The site on large ribosomal subunit protein uL22, from the Terrabacteria group, posed a problem of mixed chemistry. Its largely helical surface set exposed leucines, a valine and a tyrosine among several lysines and a few acidic residues. A binder had to cover the nonpolar side chains while leaving their charged neighbors either paired or open to water.

Target sequence: MEAKAVTKYIGISATKMRYVVELVKDKKVEDAVNLLSLTPKYAAVYVKKAIQSAAANASNNLKIKEDDLFISKIYVTQGPTQKRFRPRARGRADRERKRSSHLFVWVSDGKTEEVKKIGSKSKS

Starting antibody Fv: VH: EVQLQQSGPELVKPGASVKMSCKASGYDFKYGWMHWVKQKPGQGLEWIGFIVPQLKIIKYNEKFKGKATLTSDKSSSTAYMELSSLTSKDSAVYYCARFPNPLDPQSYWGQGTTLTVSS VL: DVLMTQTPLSLPVSLGDQASISCRSSQSLDDDDDEILLEWYLQKPGQSPKLLIYKVSNRASGVPDRFSGSGSGTDFTLKISRVEAEDLGVYYCFQELFFPYTFGGGTKLEIK

The predicted pose of the binder on its target:
């Protein structure tokens, strides 16, 4: 059984987010959260929060213990890019691009749905 | 307090292997990033790689793939680095180190292990 | 690999002088986020490296106020406002953003 969390419009580029995402793919939720707390990348804050949100959804909605969860799917897509002006000393560029990303996380207990339940898909 | 205690100096012959250790205390070893750094005499510092014990995450500088092998033992809070097929170019001081992280913005280095490869 | 170029390679000073050490990266470390993982280390003879500055400008615990770091993009600077004898040794910059992590070649601060 799976639960997910989606976080859109994160003010970090998809490339930077993917560096952190690759550390935690297919790992237990407990291990991932502990690693990300020690990861010196700003993106780790967002990835950790999203994993914890997915785990809370699994716990609250599906009654799955957090100890039984692993990250079954996680990926990042590009969000909108904004052009901004910031005052900078020494005449550095007054135009900047602010990239964003969207983060998608699924957690699972590794158990498949039973396929032998009758009537689960058949309705009037 | 974080402490990193490295194994003593090694004198070895070319073609041999050596395995040096770094015993850690004062932090949660199994989730900590443990880095290794090489310094040849009178030269600068070169990052070798890191290991995260619990997740078995290991990353190598490409220059050291095939030369260095990083392992760990969680029960003894000890990280290991094995260097294989030794040549005189491997003679150096090797450090284990922790770099700044969100929970502790300090850096901690072992005392270094001196490796001498001579015929 | 990100090449970290330090200048000068050797910096002879008199005690009490101001010192300035430059570190230039072969690509920008400032990729539109506020977090630049650039550090400065001092290695005194016979000792392990010791952290002075993390995240460009933050002094590590116990580091005197005479040390300051600055920079962005590809250009970073460590300044020592009044050099003391305990400041002598080799200074390294270090980037922890792109694999492989790389140190600068070092700057030896020494007495004239």
């Amino acid at each position: 059984m799976e639960a997910k969390a989606v976080t859109k419009y994160i003010g970090i580029s998809a490339t930077k987010m993917r560096y952190v995402v690759e550390l935690v793919k297919d790992k237990k939720v407990e291990d991932a959260v502990n690693l990300l707390s020690l990861t010196p990348k700003y993106a780790a804050v967002y990835v950790k929060k999203a994993i914890q949100s997915a785990a809370a959804n699994a716990s609250n909605n599906l009654k799955i213990k957090e100890d039984d969860l692993f990250i079954s799917k996680i990926y990042v897509t590009q969000g909108p890019t904004q052009k901004r002006f910031r005052p900078r000393a020494r005449g550095r560029a007054d135009r900047e691009r602010k990239r964003s990303s969207h983060l998608f996380v699924w957690v699972s207990d590794g158990k498949t749905e039973e396929v032998k339940k009758i009537g689960s898909k058949s309705k009037s | 307090e974080v402490q990193l205690q490295q194994s003593g100096p090694e004198l070895v012959k070319p073609g041999a292997s050596v395995k040096m250790s770094c015993k850690a205390s004062g932090y949660d070893f199994k989730y900590g990033w443990m880095h290794w750094v090489k310094q040849k005499p009178g030269q600068g510092l070169e990052w070798i790689g890191f290991i995260v014990p619990q997740l078995k995450i290991i990353k190598y500088n490409e220059k050291f793939k095939g030369k260095a092998t990083l392992t760990s033992d969680k029960s003894s809070s000890t990280a290991y680095m094995e260097l294989s097929s030794l040549t005189s170019k491997d003679s150096a001081v090797y450090y284990c180190a922790r770099f700044p992280n969100p929970l502790d913005p300090q850096s901690y280095w072992g005392q270094g292990t001196t490796l001498t490869v001579s015929s | 690999d990100v090449l970290m170029t330090q200048t000068p390679l050797s910096l002879p000073v008199s005690l009490g002088d101001q010192a300035s050490i430059s570190c230039r990266s072969s690509q920008s470390l400032d990729d539109d986020d506020d977090e630049i993982l650039l550090e400065w280390y001092l290695q005194k003879p016979g000792q392990s490296p010791k952290l002075l500055i993390y995240k460009v400008s933050n002094r590590a615990s116990g580091v005197p106020d005479r040390f300051s770091g600055s920079g962005s993009g590809t250009d970073f600077t460590l300044k020592i406002s009044r050099v003391e004898a305990e400041d002598l040794g080799v200074y390294y910059c270090f980037q922890e953003l792109f694999f492989p992590y790389t140190f600068g070649g070092g700057t030896k601060l020494e007495i004239k």

All structures and binding changes described here came from computation, and none was confirmed by measurement. Binder residues carry H: or L: for the heavy or light chain and are numbered sequentially along each chain, while target residues have no prefix. At the start, the heavy chain covered Leu23, Leu35 and Leu38, and the light chain faced Lys16, Lys41 and Tyr42.

## Trial 1: H:32 and H:57

H:Gly32Tyr + H:Ile57Leu changed a CDR-H1 glycine that only grazed Leu38 and a CDR-H2 isoleucine that rested against Leu23. Predicted affinity rose, and the pair was carried forward. The tyrosine lay against Leu38, while the leucine made light contact with Leu23, Lys27 and Leu35. Better coverage of Leu38 was a plausible cause, although neither substitution was tried alone.

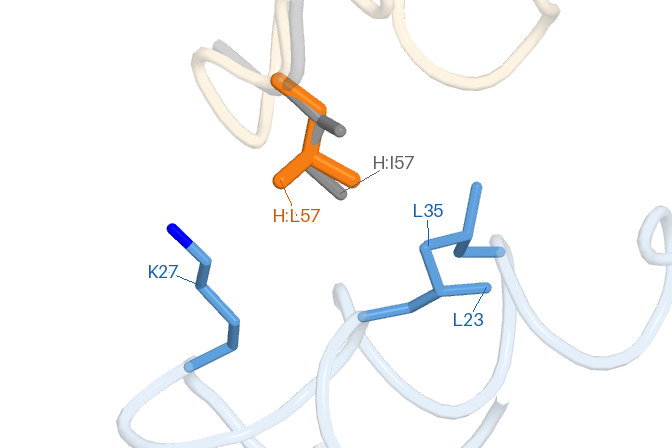
H:Ile57Leu is shown with target Leu23, Lys27 and Leu35, with the old side chain gray, the new one orange and target residues blue, as in all close-ups. Dashes in these pictures mark polar contacts in a single prediction; a bond that most other predictions lack is treated as absent in the text.

## Trial 2: H:101

H:Asn101Gly removed a CDR-H3 side chain that leaned on Leu38. Computed binding went down, so the asparagine stayed. Glycine merely brushed Pro40, and a new hydrogen bond from H:Tyr31 to Asn34 did not compensate. Lost contact with Leu38, or a more flexible loop, may have been responsible.

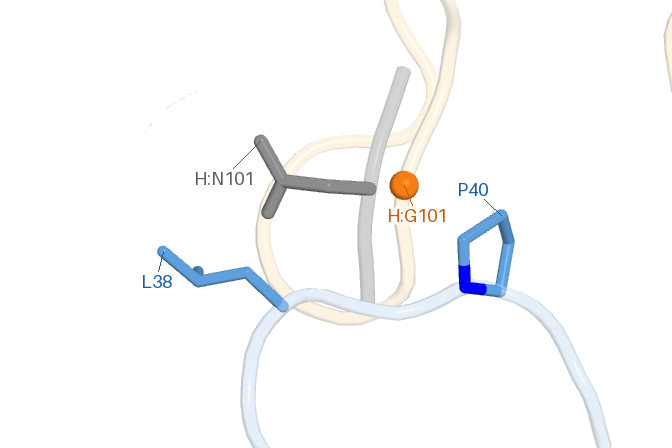
H:Asn101Gly is shown with target Leu38 and Pro40.

## Trial 3: H:103 and L:37

In H:Leu103Met + L:Leu37Gln, the original leucines contacted Leu38 from CDR-H3 and Pro40 from CDR-L1, respectively. The pair was predicted to be tolerated, without a gain, and was not kept. Methionine maintained the Leu38 contact, as a similarly sized nonpolar residue might, while glutamine only skimmed Pro40.

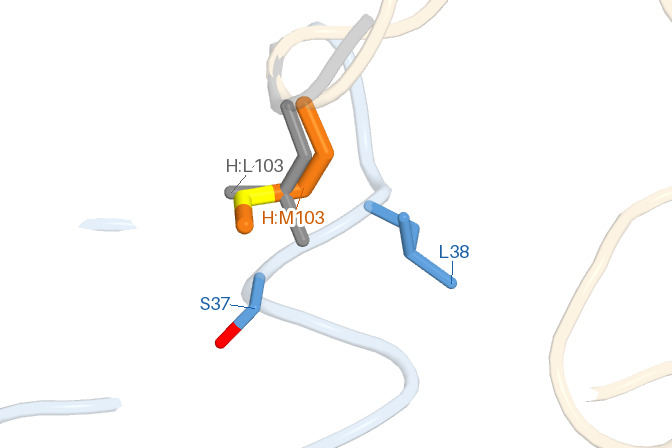
H:Leu103Met is shown with target Ser37 and Leu38.

## Trial 4: H:55

H:Leu55Ser replaced a CDR-H2 residue that sat against Lys27, Asp31 and Leu35 and made a backbone hydrogen bond to Lys27. The substitution was computed to be unfavorable and was dropped. Serine instead touched Leu23 and hydrogen-bonded to its backbone, and H:Lys59 gained a salt bridge with Glu22, but H:Val52 lost Leu35. The new polar contacts apparently could not replace the nonpolar cover over Leu35.

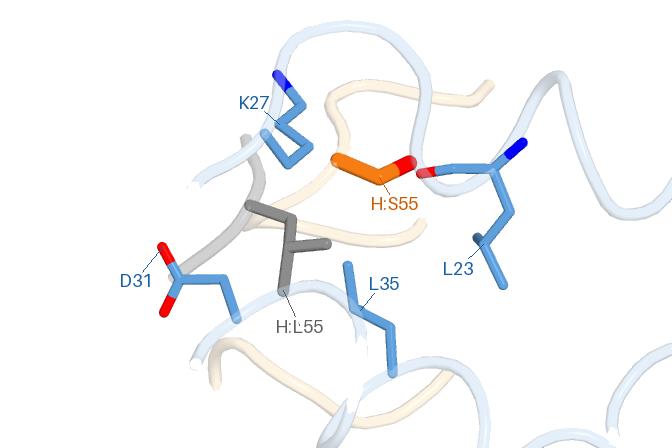
H:Leu55Ser is shown with target Leu23, Lys27, Asp31 and Leu35.

## Trial 5: H:33

H:Trp33Tyr exchanged aromatic residues in CDR-H1, where the tryptophan lay against Leu35. Computed binding went up, making this the best design so far. Tyrosine kept Leu35 and added both close contact and a hydrogen bond with Thr39. Lys41 also gained contact with L:Leu37 and a backbone hydrogen bond from L:Leu97. A smaller ring bearing a hydroxyl probably suited this boundary between nonpolar and polar surface.

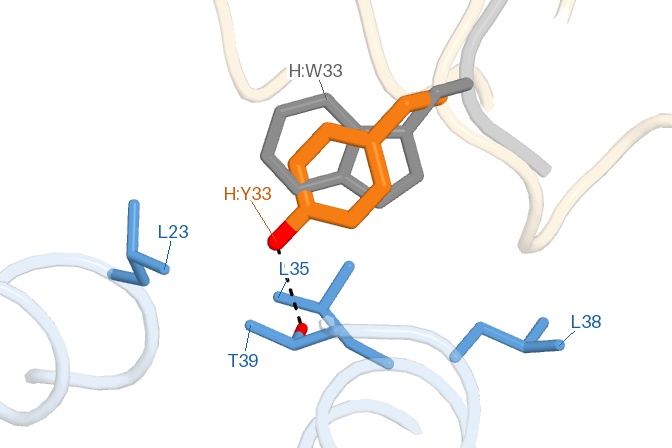
H:Trp33Tyr is shown with target Leu23, Leu35, Leu38 and Thr39.

## Trial 6: H:33

H:Tyr33Asp put a short acid in place of the ring that contacted Leu35 and hydrogen-bonded to Thr39. Predicted affinity fell sharply, and tyrosine was retained. The variant could not be placed reliably on the target, leaving its contacts unknown. Removing the ring and bringing a charge next to Leu35 was a likely cause.

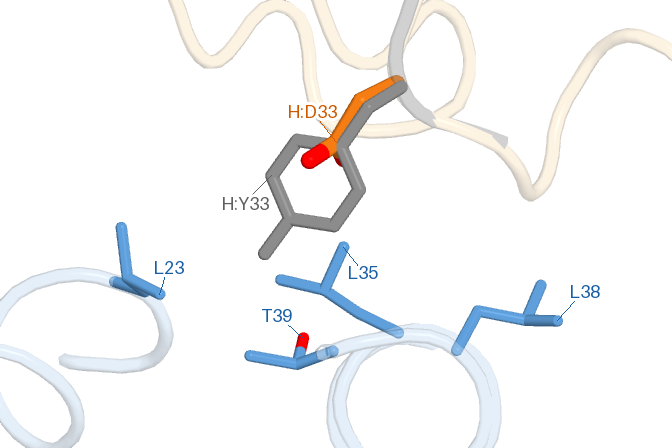
H:Tyr33Asp is shown with target Leu23, Leu35, Leu38 and Thr39, with the variant overlaid on the earlier design's pose.

## Trial 7: H:55 and L:34

H:Leu55His + L:Asp34Glu altered the leucine spanning Lys27, Asp31 and Leu35, along with a CDR-L1 aspartate that had no stable target contact. The combination was predicted to be severely damaging and was discarded. Histidine kept much of the leucine's contact and added a hydrogen bond to the Asp31 backbone, while glutamate reached Tyr42. However, H:Tyr31 lost both its hydrogen bond and its packing with Asp31. The polar ring may have disturbed that neighborhood, but the two substitutions could not be judged separately.

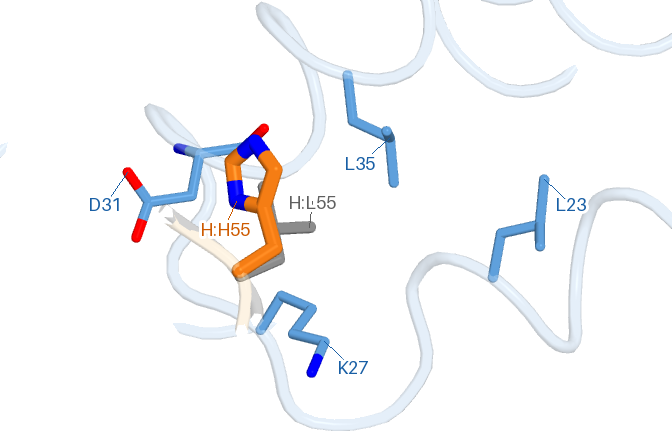
H:Leu55His is shown with target Leu23, Lys27, Asp31 and Leu35.

## Trial 8: H:32

H:Tyr32Lys replaced the ring lying against Leu38. Computed binding went down, and the tyrosine remained. Lysine still reached Leu38, and L:Tyr101 gained a hydrogen bond to Lys41, so the contacts alone did not explain the decline. A flexible, charged chain may have covered the leucine less well than a ring.

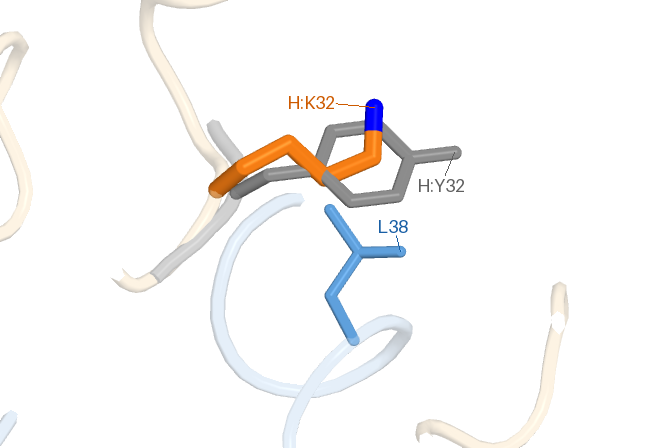
H:Tyr32Lys is shown with target Leu38.

## Trial 9: H:103

H:Leu103Glu introduced an acid at another position touching Leu38. Predicted affinity was essentially unchanged, and leucine was kept. Glutamate preserved the contact, and L:Tyr101 again bonded to Lys41. Together with the methionine variant, this suggested a partly exposed position where a side chain's carbons could meet Leu38 while its tip stayed in water.

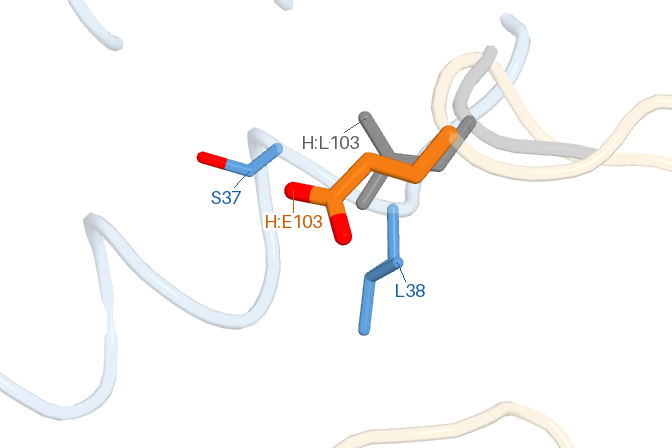
H:Leu103Glu is shown with target Ser37 and Leu38.

## Trial 10: L:98

L:Phe98Val shortened a CDR-L3 residue that rested on Tyr19. The substitution was computed to be neutral and was not adopted. Valine made no lasting target contact, which implied that the aromatic pairing had contributed little.

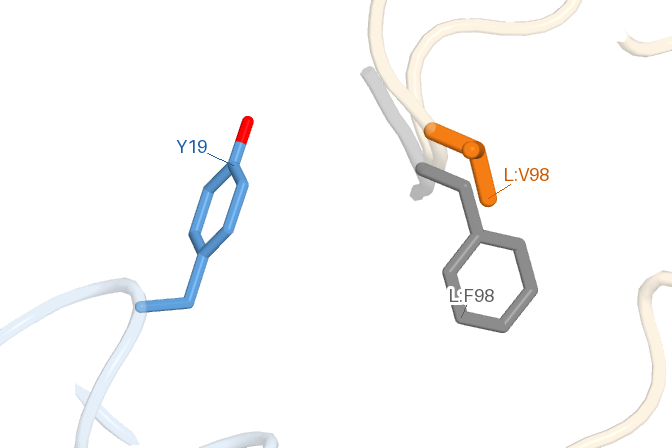
L:Phe98Val is shown with target Tyr19.

## Trial 11: L:98 and L:100

L:Phe98Asp + L:Pro100Leu changed the same phenylalanine on Tyr19 and a nearby proline with no persistent target contact. The pair was predicted to be advantageous and became the best design so far. Aspartate touched Lys16 and Tyr19 and formed a salt bridge with Lys16, while the leucine stayed clear of the target. Between them, L:Phe99 gained contacts with Val20, Leu23 and Thr39, although L:Leu97 lost its backbone bond to Lys41. Charge pairing, a loop reshaped by removal of the proline, or both could have accounted for the gain.

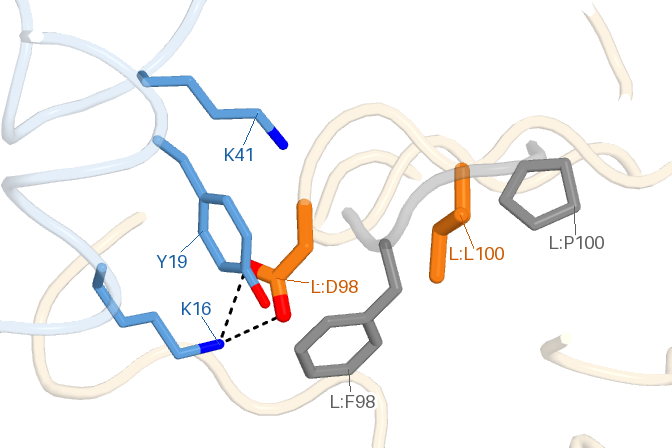
L:Phe98Asp + L:Pro100Leu is shown with target Lys16, Tyr19 and Lys41.

## Trial 12: H:54 and L:32

H:Gln54Leu + L:Asp32Gln replaced a CDR-H2 glutamine hydrogen-bonded to Asp31 and a CDR-L1 aspartate loosely touching Gly11, Ile12, Ser13 and Lys98. Predicted affinity fell, and neither was kept. The new glutamine bonded to the Gly11 backbone, while the leucine met Asp31 without a hydrogen bond. H:Tyr31 left Asp31 and bonded to Asn34, and H:Leu55 also lost Asp31. Depriving that carboxylate of partners was a plausible cost, though removing an acid near Lys98 may also have mattered.

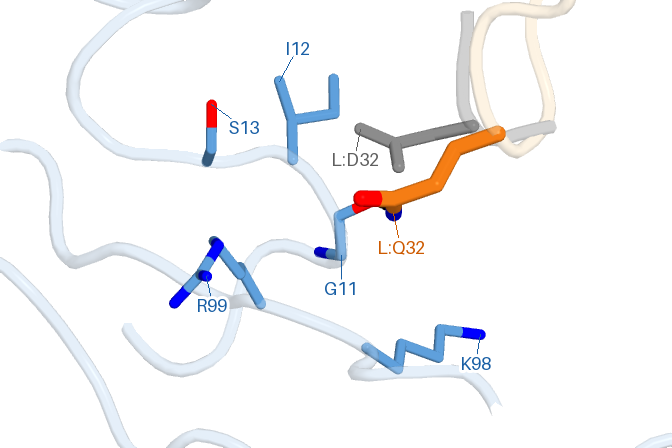
L:Asp32Gln is shown with target Gly11, Ile12, Ser13, Lys98 and Arg99.

## Trial 13: H:52 and H:54

H:Val52Trp + H:Gln54Asn enlarged the CDR-H2 valine on Leu35 and shortened the glutamine bonded to Asp31. This was computed to be strongly unfavorable and was set aside. Tryptophan contacted Asn34 and Leu35, asparagine kept a hydrogen bond to Asp31, and H:Leu57 reached Leu35. Yet H:Tyr31 lost Asp31, and H:Tyr33 no longer sat against Thr39. The bulky ring may have displaced CDR-H1, although its effect was not isolated.

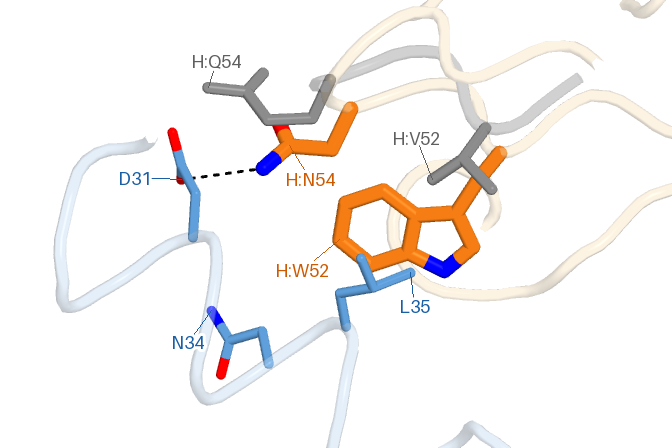
H:Val52Trp + H:Gln54Asn is shown with target Asp31, Asn34 and Leu35.

## Trial 14: L:32

L:Asp32Glu lengthened the acid that skirted Gly11, Ile12, Ser13 and Lys98. Computed binding held about steady, and aspartate stayed. Glutamate made the same glancing contacts, consistent with a peripheral position that accepted either length.

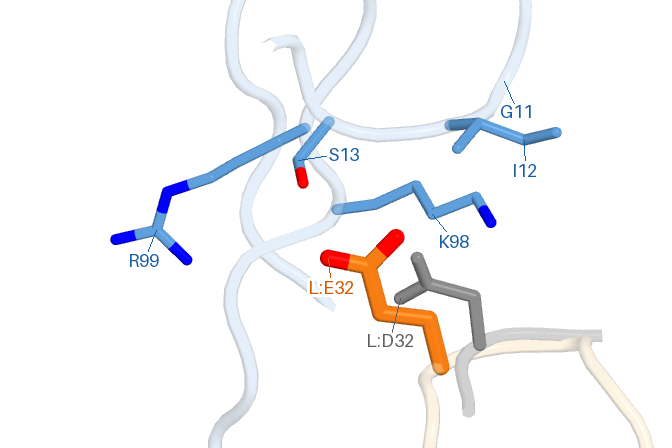
L:Asp32Glu is shown with target Gly11, Ile12, Ser13, Lys98 and Arg99.

## Trial 15: H:55

H:Leu55Arg placed a positive charge where leucine contacted Lys27, Asp31 and Leu35. Predicted affinity fell steeply, so leucine was retained. Arginine touched only Lys27, bringing like charges together, and L:Asp98 lost its close packing with Lys16. Repulsion probably compounded the loss of cover over Leu35.

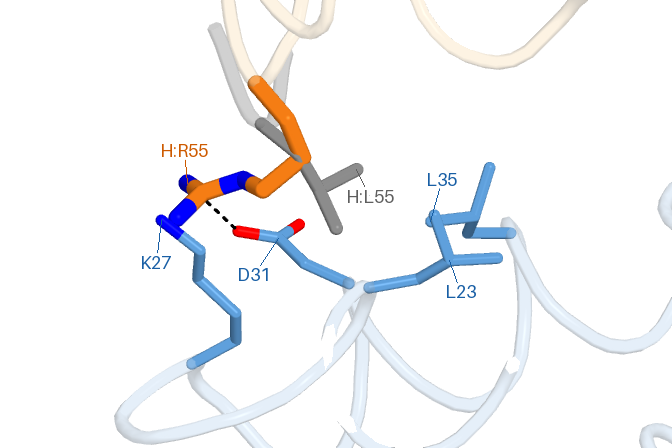
H:Leu55Arg is shown with target Leu23, Lys27, Asp31 and Leu35.

## The resulting design and the target's preferences

The best design overall came from trial 11 and carried H:Gly32Tyr + H:Trp33Tyr + H:Ile57Leu + L:Phe98Asp + L:Pro100Leu. Its predicted binding was far better than that of the starting antibody, and its interface was modelled with confidence.

Final sequence: VH: EVQLQQSGPELVKPGASVKMSCKASGYDFKYYYMHWVKQKPGQGLEWIGFIVPQLKLIKYNEKFKGKATLTSDKSSSTAYMELSSLTSKDSAVYYCARFPNPLDPQSYWGQGTTLTVSS VL: DVLMTQTPLSLPVSLGDQASISCRSSQSLDDDDDEILLEWYLQKPGQSPKLLIYKVSNRASGVPDRFSGSGSGTDFTLKISRVEAEDLGVYYCFQELDFLYTFGGGTKLEIK

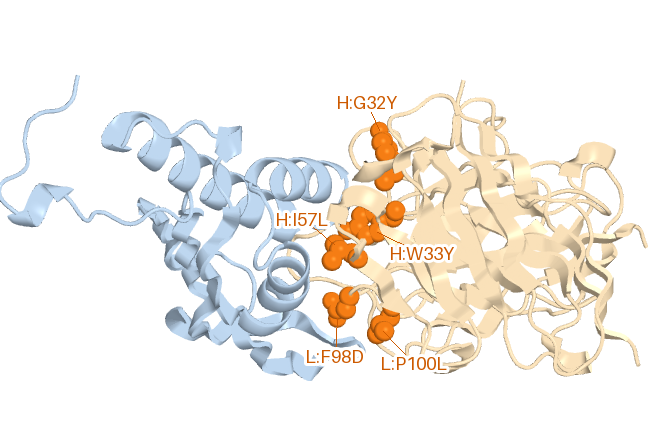
The whole final complex is shown with the target pale blue, the binder pale orange and the side chains that differ from the start as orange spheres.

The predictions favored nonpolar cover over the target's leucines, with polar partners alongside. Around Leu35, that meant tyrosine at H:33, which also bonded to Thr39, and the compact aliphatic H:Val52 and H:Leu55. Leu38 was best served by keeping H:Tyr32 and H:Asn101, while H:Leu57 and L:Phe99 covered Leu23. H:Tyr31 and H:Gln54 supplied hydrogen bonds to Asp31, and every variant that lost the H:Tyr31 bond had weaker predicted binding. On the light chain, the favored design paired L:Asp31 and L:Asp98 with Lys16, and L:Asp33 with Lys98. H:103 accepted methionine or glutamate, and L:32 accepted either acid.

The predictions argued against an acid at H:33, lysine at H:32, glycine at H:101, and small polar or positive residues at H:55. With less certainty, because the substitutions came in pairs, they also disfavored histidine at H:55, extra bulk at H:52 and loss of the hydrogen-bond donor at H:54.